The target is a mobilization protein from Alphaproteobacteria, possibly a single domain of it.

Target sequence: MAESELERAEKRYAQAKARLQAVRSRESARVRKLDTRRKVIIGGALIDLARRDNRASLMLDQLIRNLSREQDRKAFEGWSPANPESKDD

Starting nanobody, numbered sequentially along its chain: QVQLQESGGGLVQAGGSLRLSCTASGRTSSIKITGWFRQAPGKDREFVAAISSDGGSTDNAGSVKGRFTISRDNAKNTVYLQMNSLKPEDTAVYYCAARRHFVGANANAYDYWGQGTQVTVSS

The predicted pose of the binder on its target:
Amino acid sequence: MAESELERAEKRYAQAKARLQAVRSRESARVRKLDTRRKVIIGGALIDLARRDNRASLMLDQLIRNLSREQDRKAFEGWSPANPESKDD
Amino acid sequence: QVQLQESGGGLVQAGGSLRLSCTASGRTSSIKITGWFRQAPGKDREFVAAISSDGGSTDNAGSVKGRFTISRDNAKNTVYLQMNSLKPEDTAVYYCAARRHFVGANANAYDYWGQGTQVTVSS
């Protein structure tokens, strides 16, 4: 059955709109994933630096101590990136 | 293995000043950060200030910023807390604490503790 010219035009528009939305969604996900990766990398680097640099150590303490959300502060209760399995005495 | 001894506490009127001392003995070369905490009756232990072992970096809690100054004398293995413009709210037992090398946001990160010294600020 032949479609009307209007029906064909409406289908082309809907398909293009769906295609554009899919591309935007993919790009948005890519940007979010990259941003998250950057945060993880820089966080790990800061923690590593804090293990050997006194200024970084105090700065990280300040950052954690001043987290505004209680659930975020609680994530660091008991947290200590101690030297692995060190015997101190 | 490391012993910390506080001194300098006492009774002072509001607006006054005190200087607390914390002398470390034992294997002090392992200490990276020394700090002060305080605990008022019925409250949790609260961070006050910290100083790095080389003296180059300090950190103060917001509640005491501008009033308290932490410093050190490495020749004496002693850390000082100069407390100015004291308020009745500063009344607490003050504890010296030290940690060896790593990050921790709270008292649990500190490996060594003194016995505490009482500071009482009268109105």

All structures and binding effects described here are computed, not measured.

What happens when the binder takes four replacements: aspartate 54 to threonine, aspartate 59 to asparagine, valine 103 to tyrosine and alanine 105 to tyrosine? In CDR2, Asp54 grazes target Asn54, while Asp59 touches target Gln62 and forms a salt bridge with Arg65. In CDR3, Val103 nestles among target Ala50, Ser57, Leu60, Trp79 and Pro81, and Ala105 meets target Ile64. Predicted affinity falls, and no reliable pose emerges. Crowding or the lost charge could be responsible, but the effects cannot be separated.

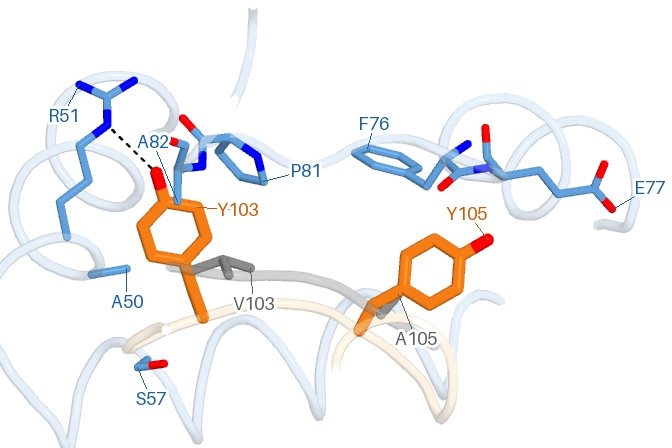
Valine 103 and alanine 105 to tyrosine near target Ala50, Ser57 and Phe76, with old side chains gray, new ones orange and target residues blue. Here and below, any dashes link polar atoms that lie close in one sampled model; the text follows the consensus of the predictions, so the two can differ.

What does changing binder glycine 104 to threonine do? This CDR3 glycine hydrogen-bonds through its backbone to target Asp61. Predicted affinity is lower, with no dependable pose. A branched side chain may hinder the backbone's approach.

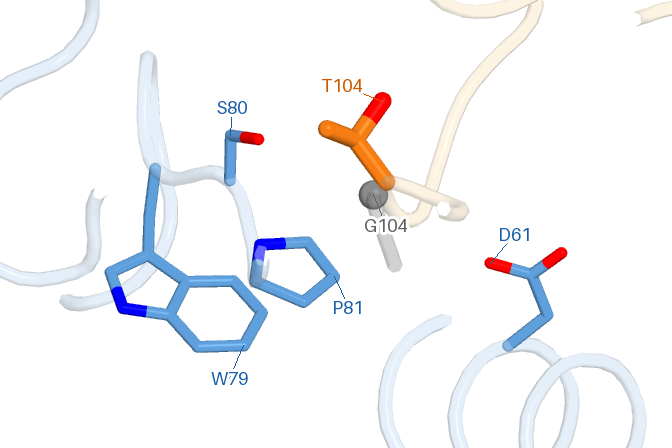
Glycine 104 to threonine, with target Asp61 and Trp79.

How does binder isoleucine 33 to arginine fare? Ile33, in CDR1, rests against target Asn54 and Leu58. Predicted affinity falls and the placement becomes uncertain. A charge may be a poor partner for the nonpolar leucine.

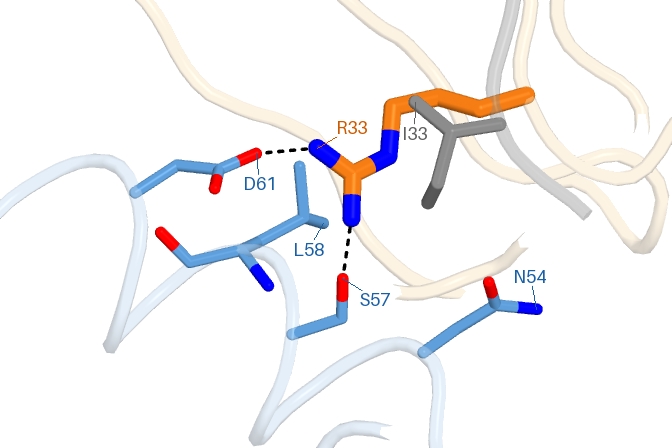
Isoleucine 33 to arginine, with target Asn54 and Leu58.

What about binder alanine 105 to aspartate? The alanine's methyl group touches target Ile64. The variant's predicted affinity is lower, and its pose is unresolved. Aspartate plausibly brings unwelcome bulk, along with a negative charge near target Asp61.

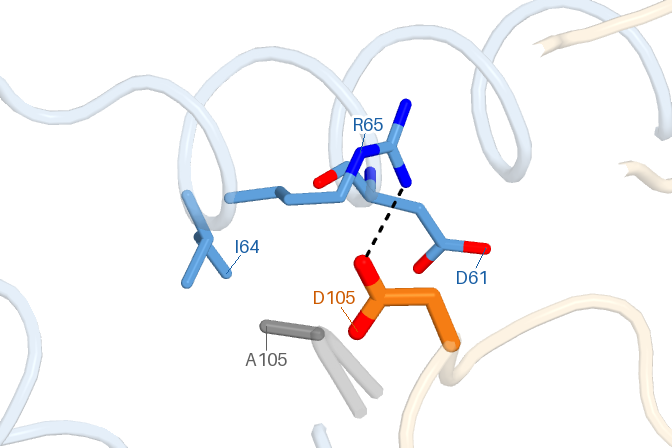
Alanine 105 to aspartate, with target Asp61 and Ile64.

What follows from binder histidine 101 to arginine? His101, in CDR3, lies against target Asn83. Predicted affinity rises, and this variant takes over from the start as the working design. Arg101 contacts target Ser80, and binder Asp54 gains a hydrogen bond to target Asn54. The longer side chain may fit this target loop better.

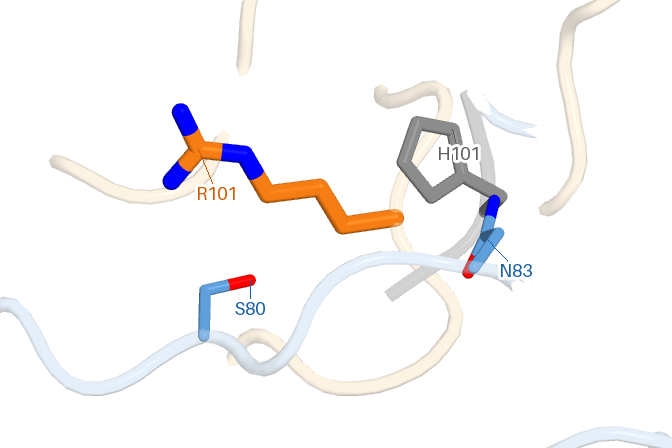
Histidine 101 to arginine, the old binder overlaid on the new pose, with target Ser80 and Asn83.

How does the binder respond to alanine 50 to leucine, arginine 101 to serine, phenylalanine 102 to tryptophan and valine 103 to aspartate? Ala50, in CDR2, skims target Leu58, and Arg101 touches target Ser80. Phe102, in CDR3, now lies among target Ile47, Ala50, Arg51, Pro81 and Asn83, and Val103 against target Leu60, Trp79 and Pro81. Predicted affinity falls sharply, without a credible pose. Burying aspartate in a nonpolar patch is one possible cause, though none is isolated.

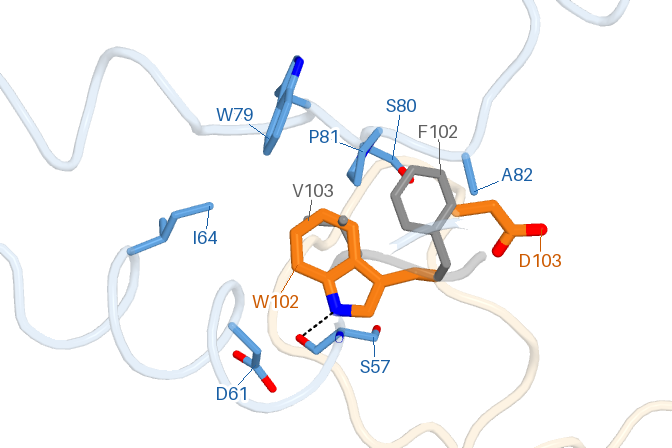
Phenylalanine 102 to tryptophan and valine 103 to aspartate, with target Ser57, Trp79 and Pro81.

What if binder alanine 105 goes to threonine? Ala105 still sits against target Ile64. Predicted affinity is lower. Threonine keeps that contact, and binder Asp59 and Arg101 gain hydrogen bonds to target Gln62 and Ser80, while binder Asp54 loses its bond to target Asn54. These contacts do not readily explain the decline.

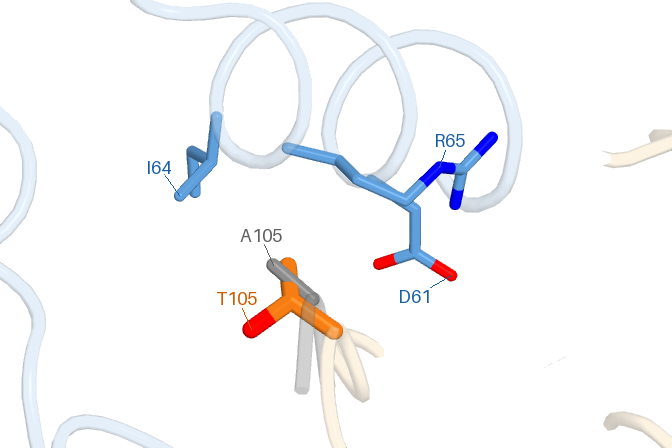
Alanine 105 to threonine, with target Asp61 and Ile64.

What comes of binder phenylalanine 102 to arginine? The ring touches target Ile47, Ala50, Arg51, Pro81 and Asn83, and the backbone bonds to target Ser57 and Asn83. Predicted affinity is higher, making this the working design. Arg102 lies along target Ala50 to Asp53 and hydrogen-bonds to target Asn54 and the Arg51 backbone. Binder Val103 leaves target Leu60, and binder Ala105 trades target Ile64 for Trp79. Arginine probably helps by making polar bonds that a phenyl ring cannot.

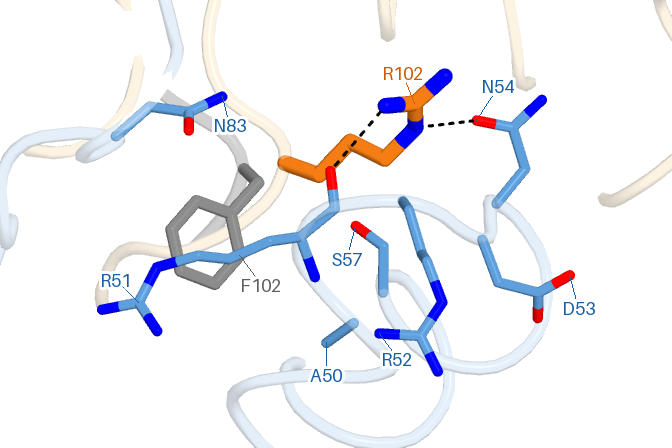
Phenylalanine 102 to arginine, with target Arg51, Asp53 and Asn54.

What is the effect of binder isoleucine 33 to tryptophan, serine 52 to threonine, serine 57 to valine and alanine 109 to valine? Ile33 touches target Leu58, both CDR2 serines touch target Asn54, and Ala109 in CDR3 brushes target Ser80. Predicted affinity rises, and all four enter the working design.

Val57 covers target Asn54, Arg55 and Leu58, and Val109 meets target Gly78 and Ser80. Thr52 stays on target Asn54, while Trp33 makes only glancing contact. Binder Lys32 gains a salt bridge to target Glu85, though binder Asp54 and Arg102 lose their bonds to target Asn54. Fuller packing may explain the gain, but no single replacement can be credited.

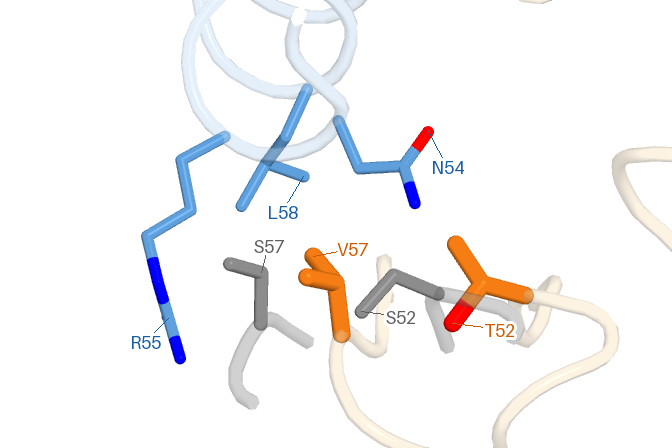
Serine 57 to valine and serine 52 to threonine, with target Asn54, Arg55 and Leu58.

In this setting, what does binder arginine 102 to phenylalanine do? Arg102 now bonds to the target's Arg51 backbone and forms a salt bridge with its Glu85. Predicted affinity is far lower, and no trustworthy pose remains. The ring can make neither interaction, which supports a polar role for this position.

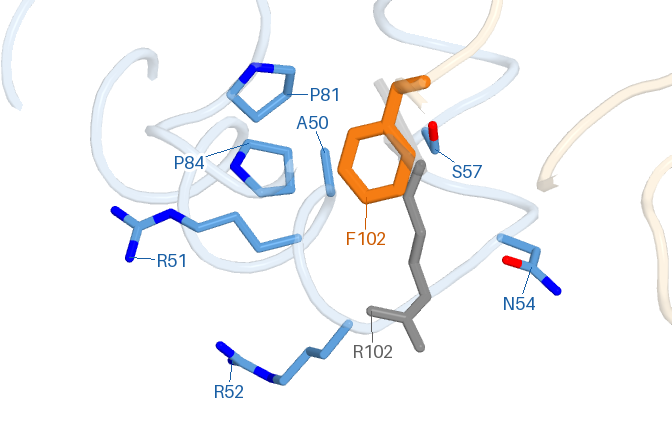
Arginine 102 to phenylalanine, with target Arg51, Arg52 and Asn54.

How does binder asparagine 106 to serine compare? This CDR3 asparagine hydrogen-bonds to the backbone of target Gly78. Predicted affinity is about the same, so the working design keeps asparagine. Serine makes the same bond, suggesting that either small polar residue serves.

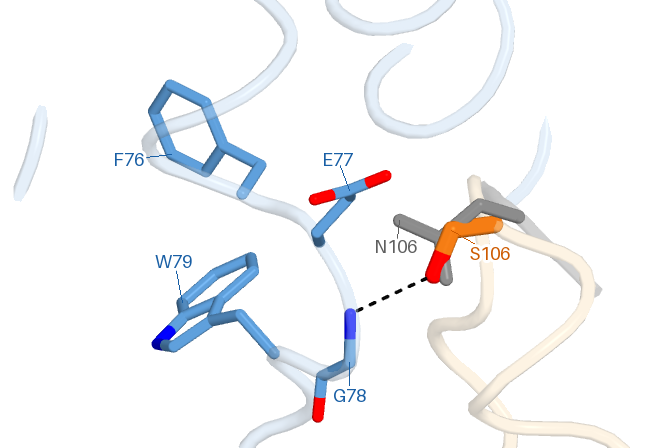
Asparagine 106 to serine, with target Gly78 and Trp79.

What results from combining binder threonine 52 to serine, arginine 101 to serine, arginine 102 to phenylalanine and alanine 105 to serine? Thr52 touches target Asn54, Arg101 runs along target Ser80 to Ala82, Arg102 links target Arg51 and Glu85, and Ala105 meets target Asp61 and Ile64. Predicted affinity falls steeply, leaving the pose in doubt. Phe102 alone causes a large fall, so little can be learned about the serines.

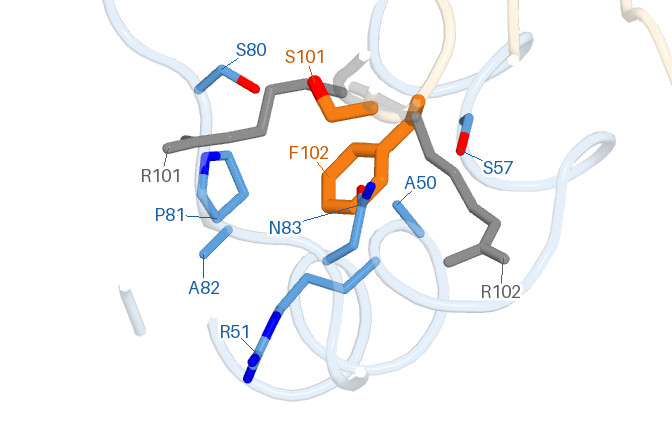
Arginines 102 and 101 to phenylalanine and serine, overlaid on the earlier pose, with target Arg51, Ser80 and Pro81.

Where does binder threonine 52 to glutamine lead? Thr52 rests on target Asn54. Predicted affinity falls. Glutamine adds a hydrogen bond to that asparagine, but binder Val57 loses contact with it, and binder Arg102 and Ala105 lose backbone bonds to target Ser57 and Asp61. The longer side chain may buy one bond by shifting the wider interface.

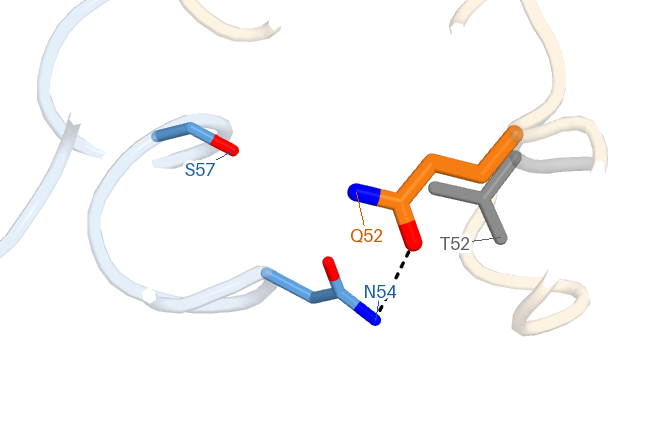
Threonine 52 to glutamine, with target Asn54 and Ser57.

What happens with binder aspartate 59 to phenylalanine? Asp59 touches target Leu58, hydrogen-bonds to Gln62 and pairs with Arg65, while lying near the target's like-charged Asp61. Predicted affinity is much lower, with no convincing pose. Losing the polar bonds probably outweighs any relief from repulsion.

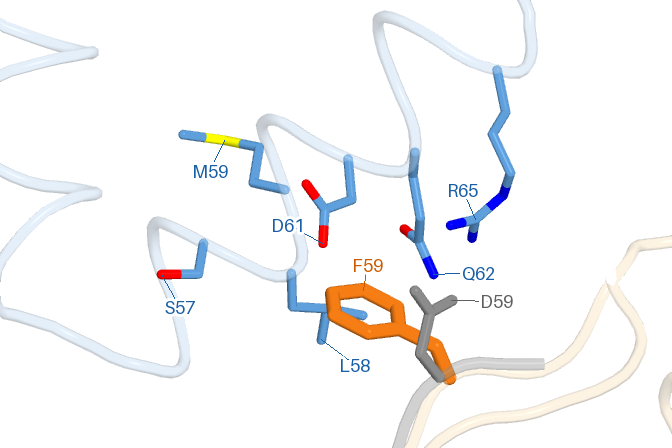
Aspartate 59 to phenylalanine, overlaid on the earlier pose, with target Leu58, Gln62 and Arg65.

What does binder valine 57 to isoleucine bring? Val57 lies across target Asn54, Arg55 and Leu58. Predicted affinity holds roughly steady, and valine stays. Isoleucine touches the same residues, so its extra carbon seems to add little.

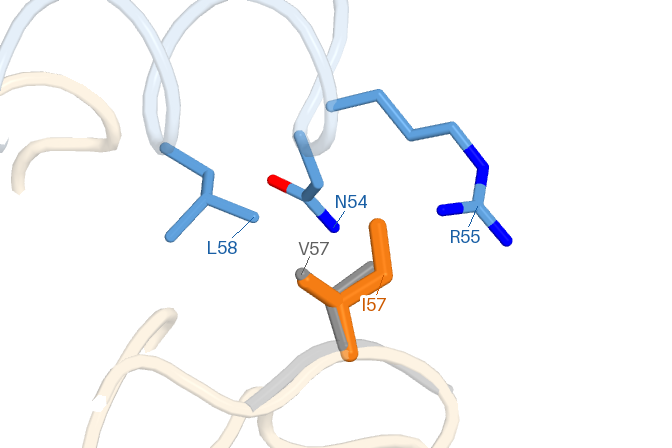
Valine 57 to isoleucine, with target Asn54, Arg55 and Leu58.

How does binder aspartate 59 to glutamate turn out? Asp59 bonds to target Gln62 and Arg65, close to target Asp61. Predicted affinity falls a long way, and the binder cannot be placed reliably. The charge is unchanged, so the extra length probably misplaces the carboxylate.

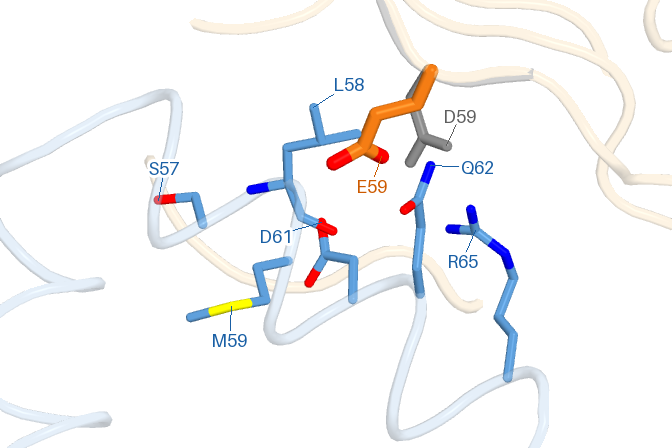
Aspartate 59 to glutamate, overlaid on the earlier pose, with target Asp61, Gln62 and Arg65.

And binder alanine 105 to arginine? Ala105 fits against target Asp61 and Ile64, bonding to Asp61 through its backbone. Predicted affinity is far lower, without a settled pose. Since aspartate and threonine also lower predicted affinity here, limited room is a likelier explanation than charge alone.

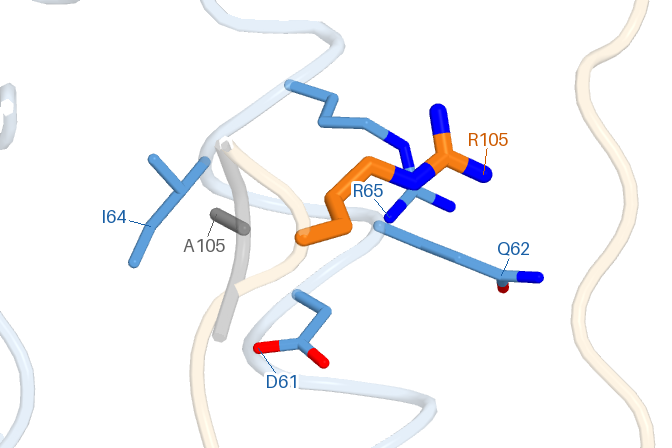
Alanine 105 to arginine, overlaid on the earlier pose, with target Asp61, Ile64 and Arg65.

What does binder aspartate 59 to asparagine do on its own? The aspartate's polar partners are target Gln62 and Arg65. Predicted affinity falls sharply, and the pose is uncertain. Asparagine has a similar size but cannot form the salt bridge, so this site appears to need both aspartate's length and its charge.

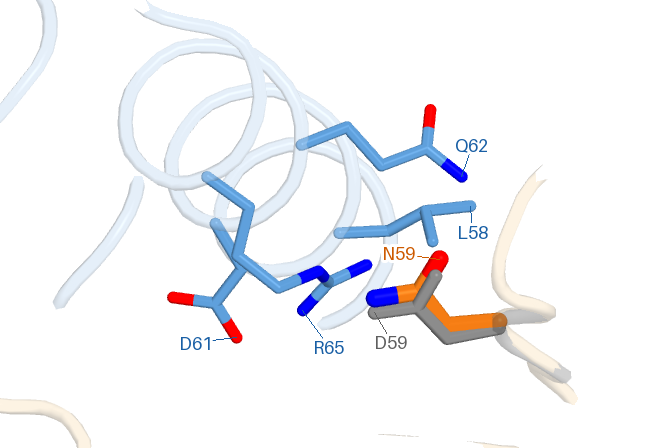
Aspartate 59 to asparagine, overlaid on the earlier pose, with target Gln62 and Arg65.

What about binder aspartate 54 to glycine? Asp54 only grazes target Asn54. Predicted affinity is essentially unchanged, and the working design retains aspartate. Glycine makes no lasting target contact, suggesting that this side chain contributes little.

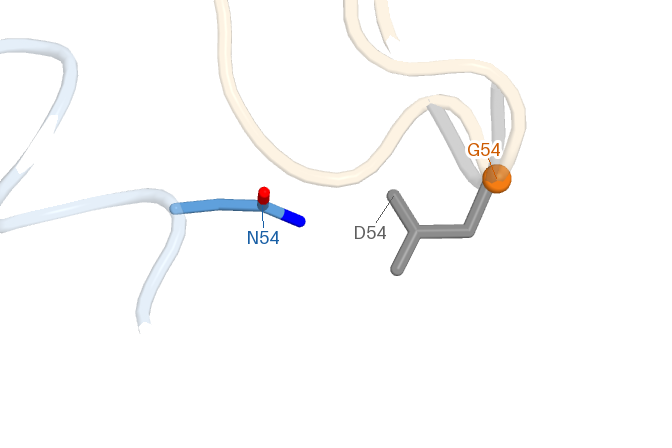
Aspartate 54 to glycine, with target Asn54.

The best design overall carries Trp33, Thr52, Val57, Arg101, Arg102 and Val109. Its predicted affinity is far higher than the starting nanobody's, although its modelled interface is only moderately certain.

Final sequence: QVQLQESGGGLVQAGGSLRLSCTASGRTSSIKWTGWFRQAPGKDREFVAAITSDGGVTDNAGSVKGRFTISRDNAKNTVYLQMNSLKPEDTAVYYCAARRRRVGANANVYDYWGQGTQVTVSS

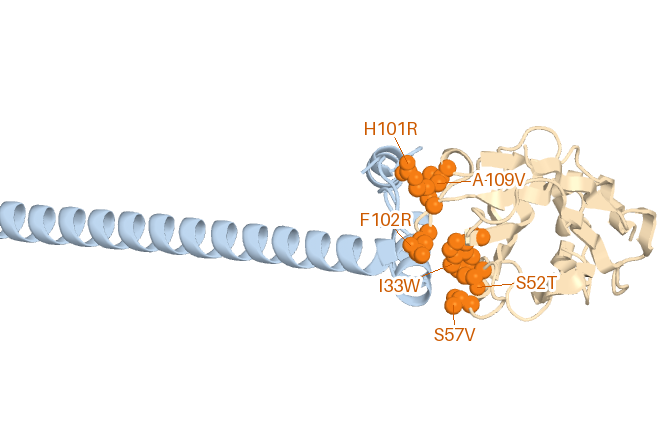
The final complex, with the target pale blue, the binder pale orange and side chains that differ from the start as orange spheres.

For this target, the predictions favor a CDR3 that spans the helical surface and the loop from Gly78 to Glu85. They favor arginine at binder 101, along target Ser80 to Ala82, and at binder 102, reaching the target's Arg51 backbone and Glu85. Binder Val103 fills the nonpolar patch at target Leu60, Trp79 and Pro81, though it is never varied alone. Small Gly104 and Ala105 appear to let the binder's backbone reach target Asp61, which also pairs with binder Arg99.

In CDR2, the predictions favor aspartate at 59, facing target Gln62 and Arg65, compact threonine at 52, and valine or isoleucine at 57. Binder positions 54 and 106 tolerate glycine and serine, respectively. The predictions argue against bulk at binder 104 or 105, arginine at 33, glutamine at 52, phenylalanine at 102, and any change to the length or charge of Asp59.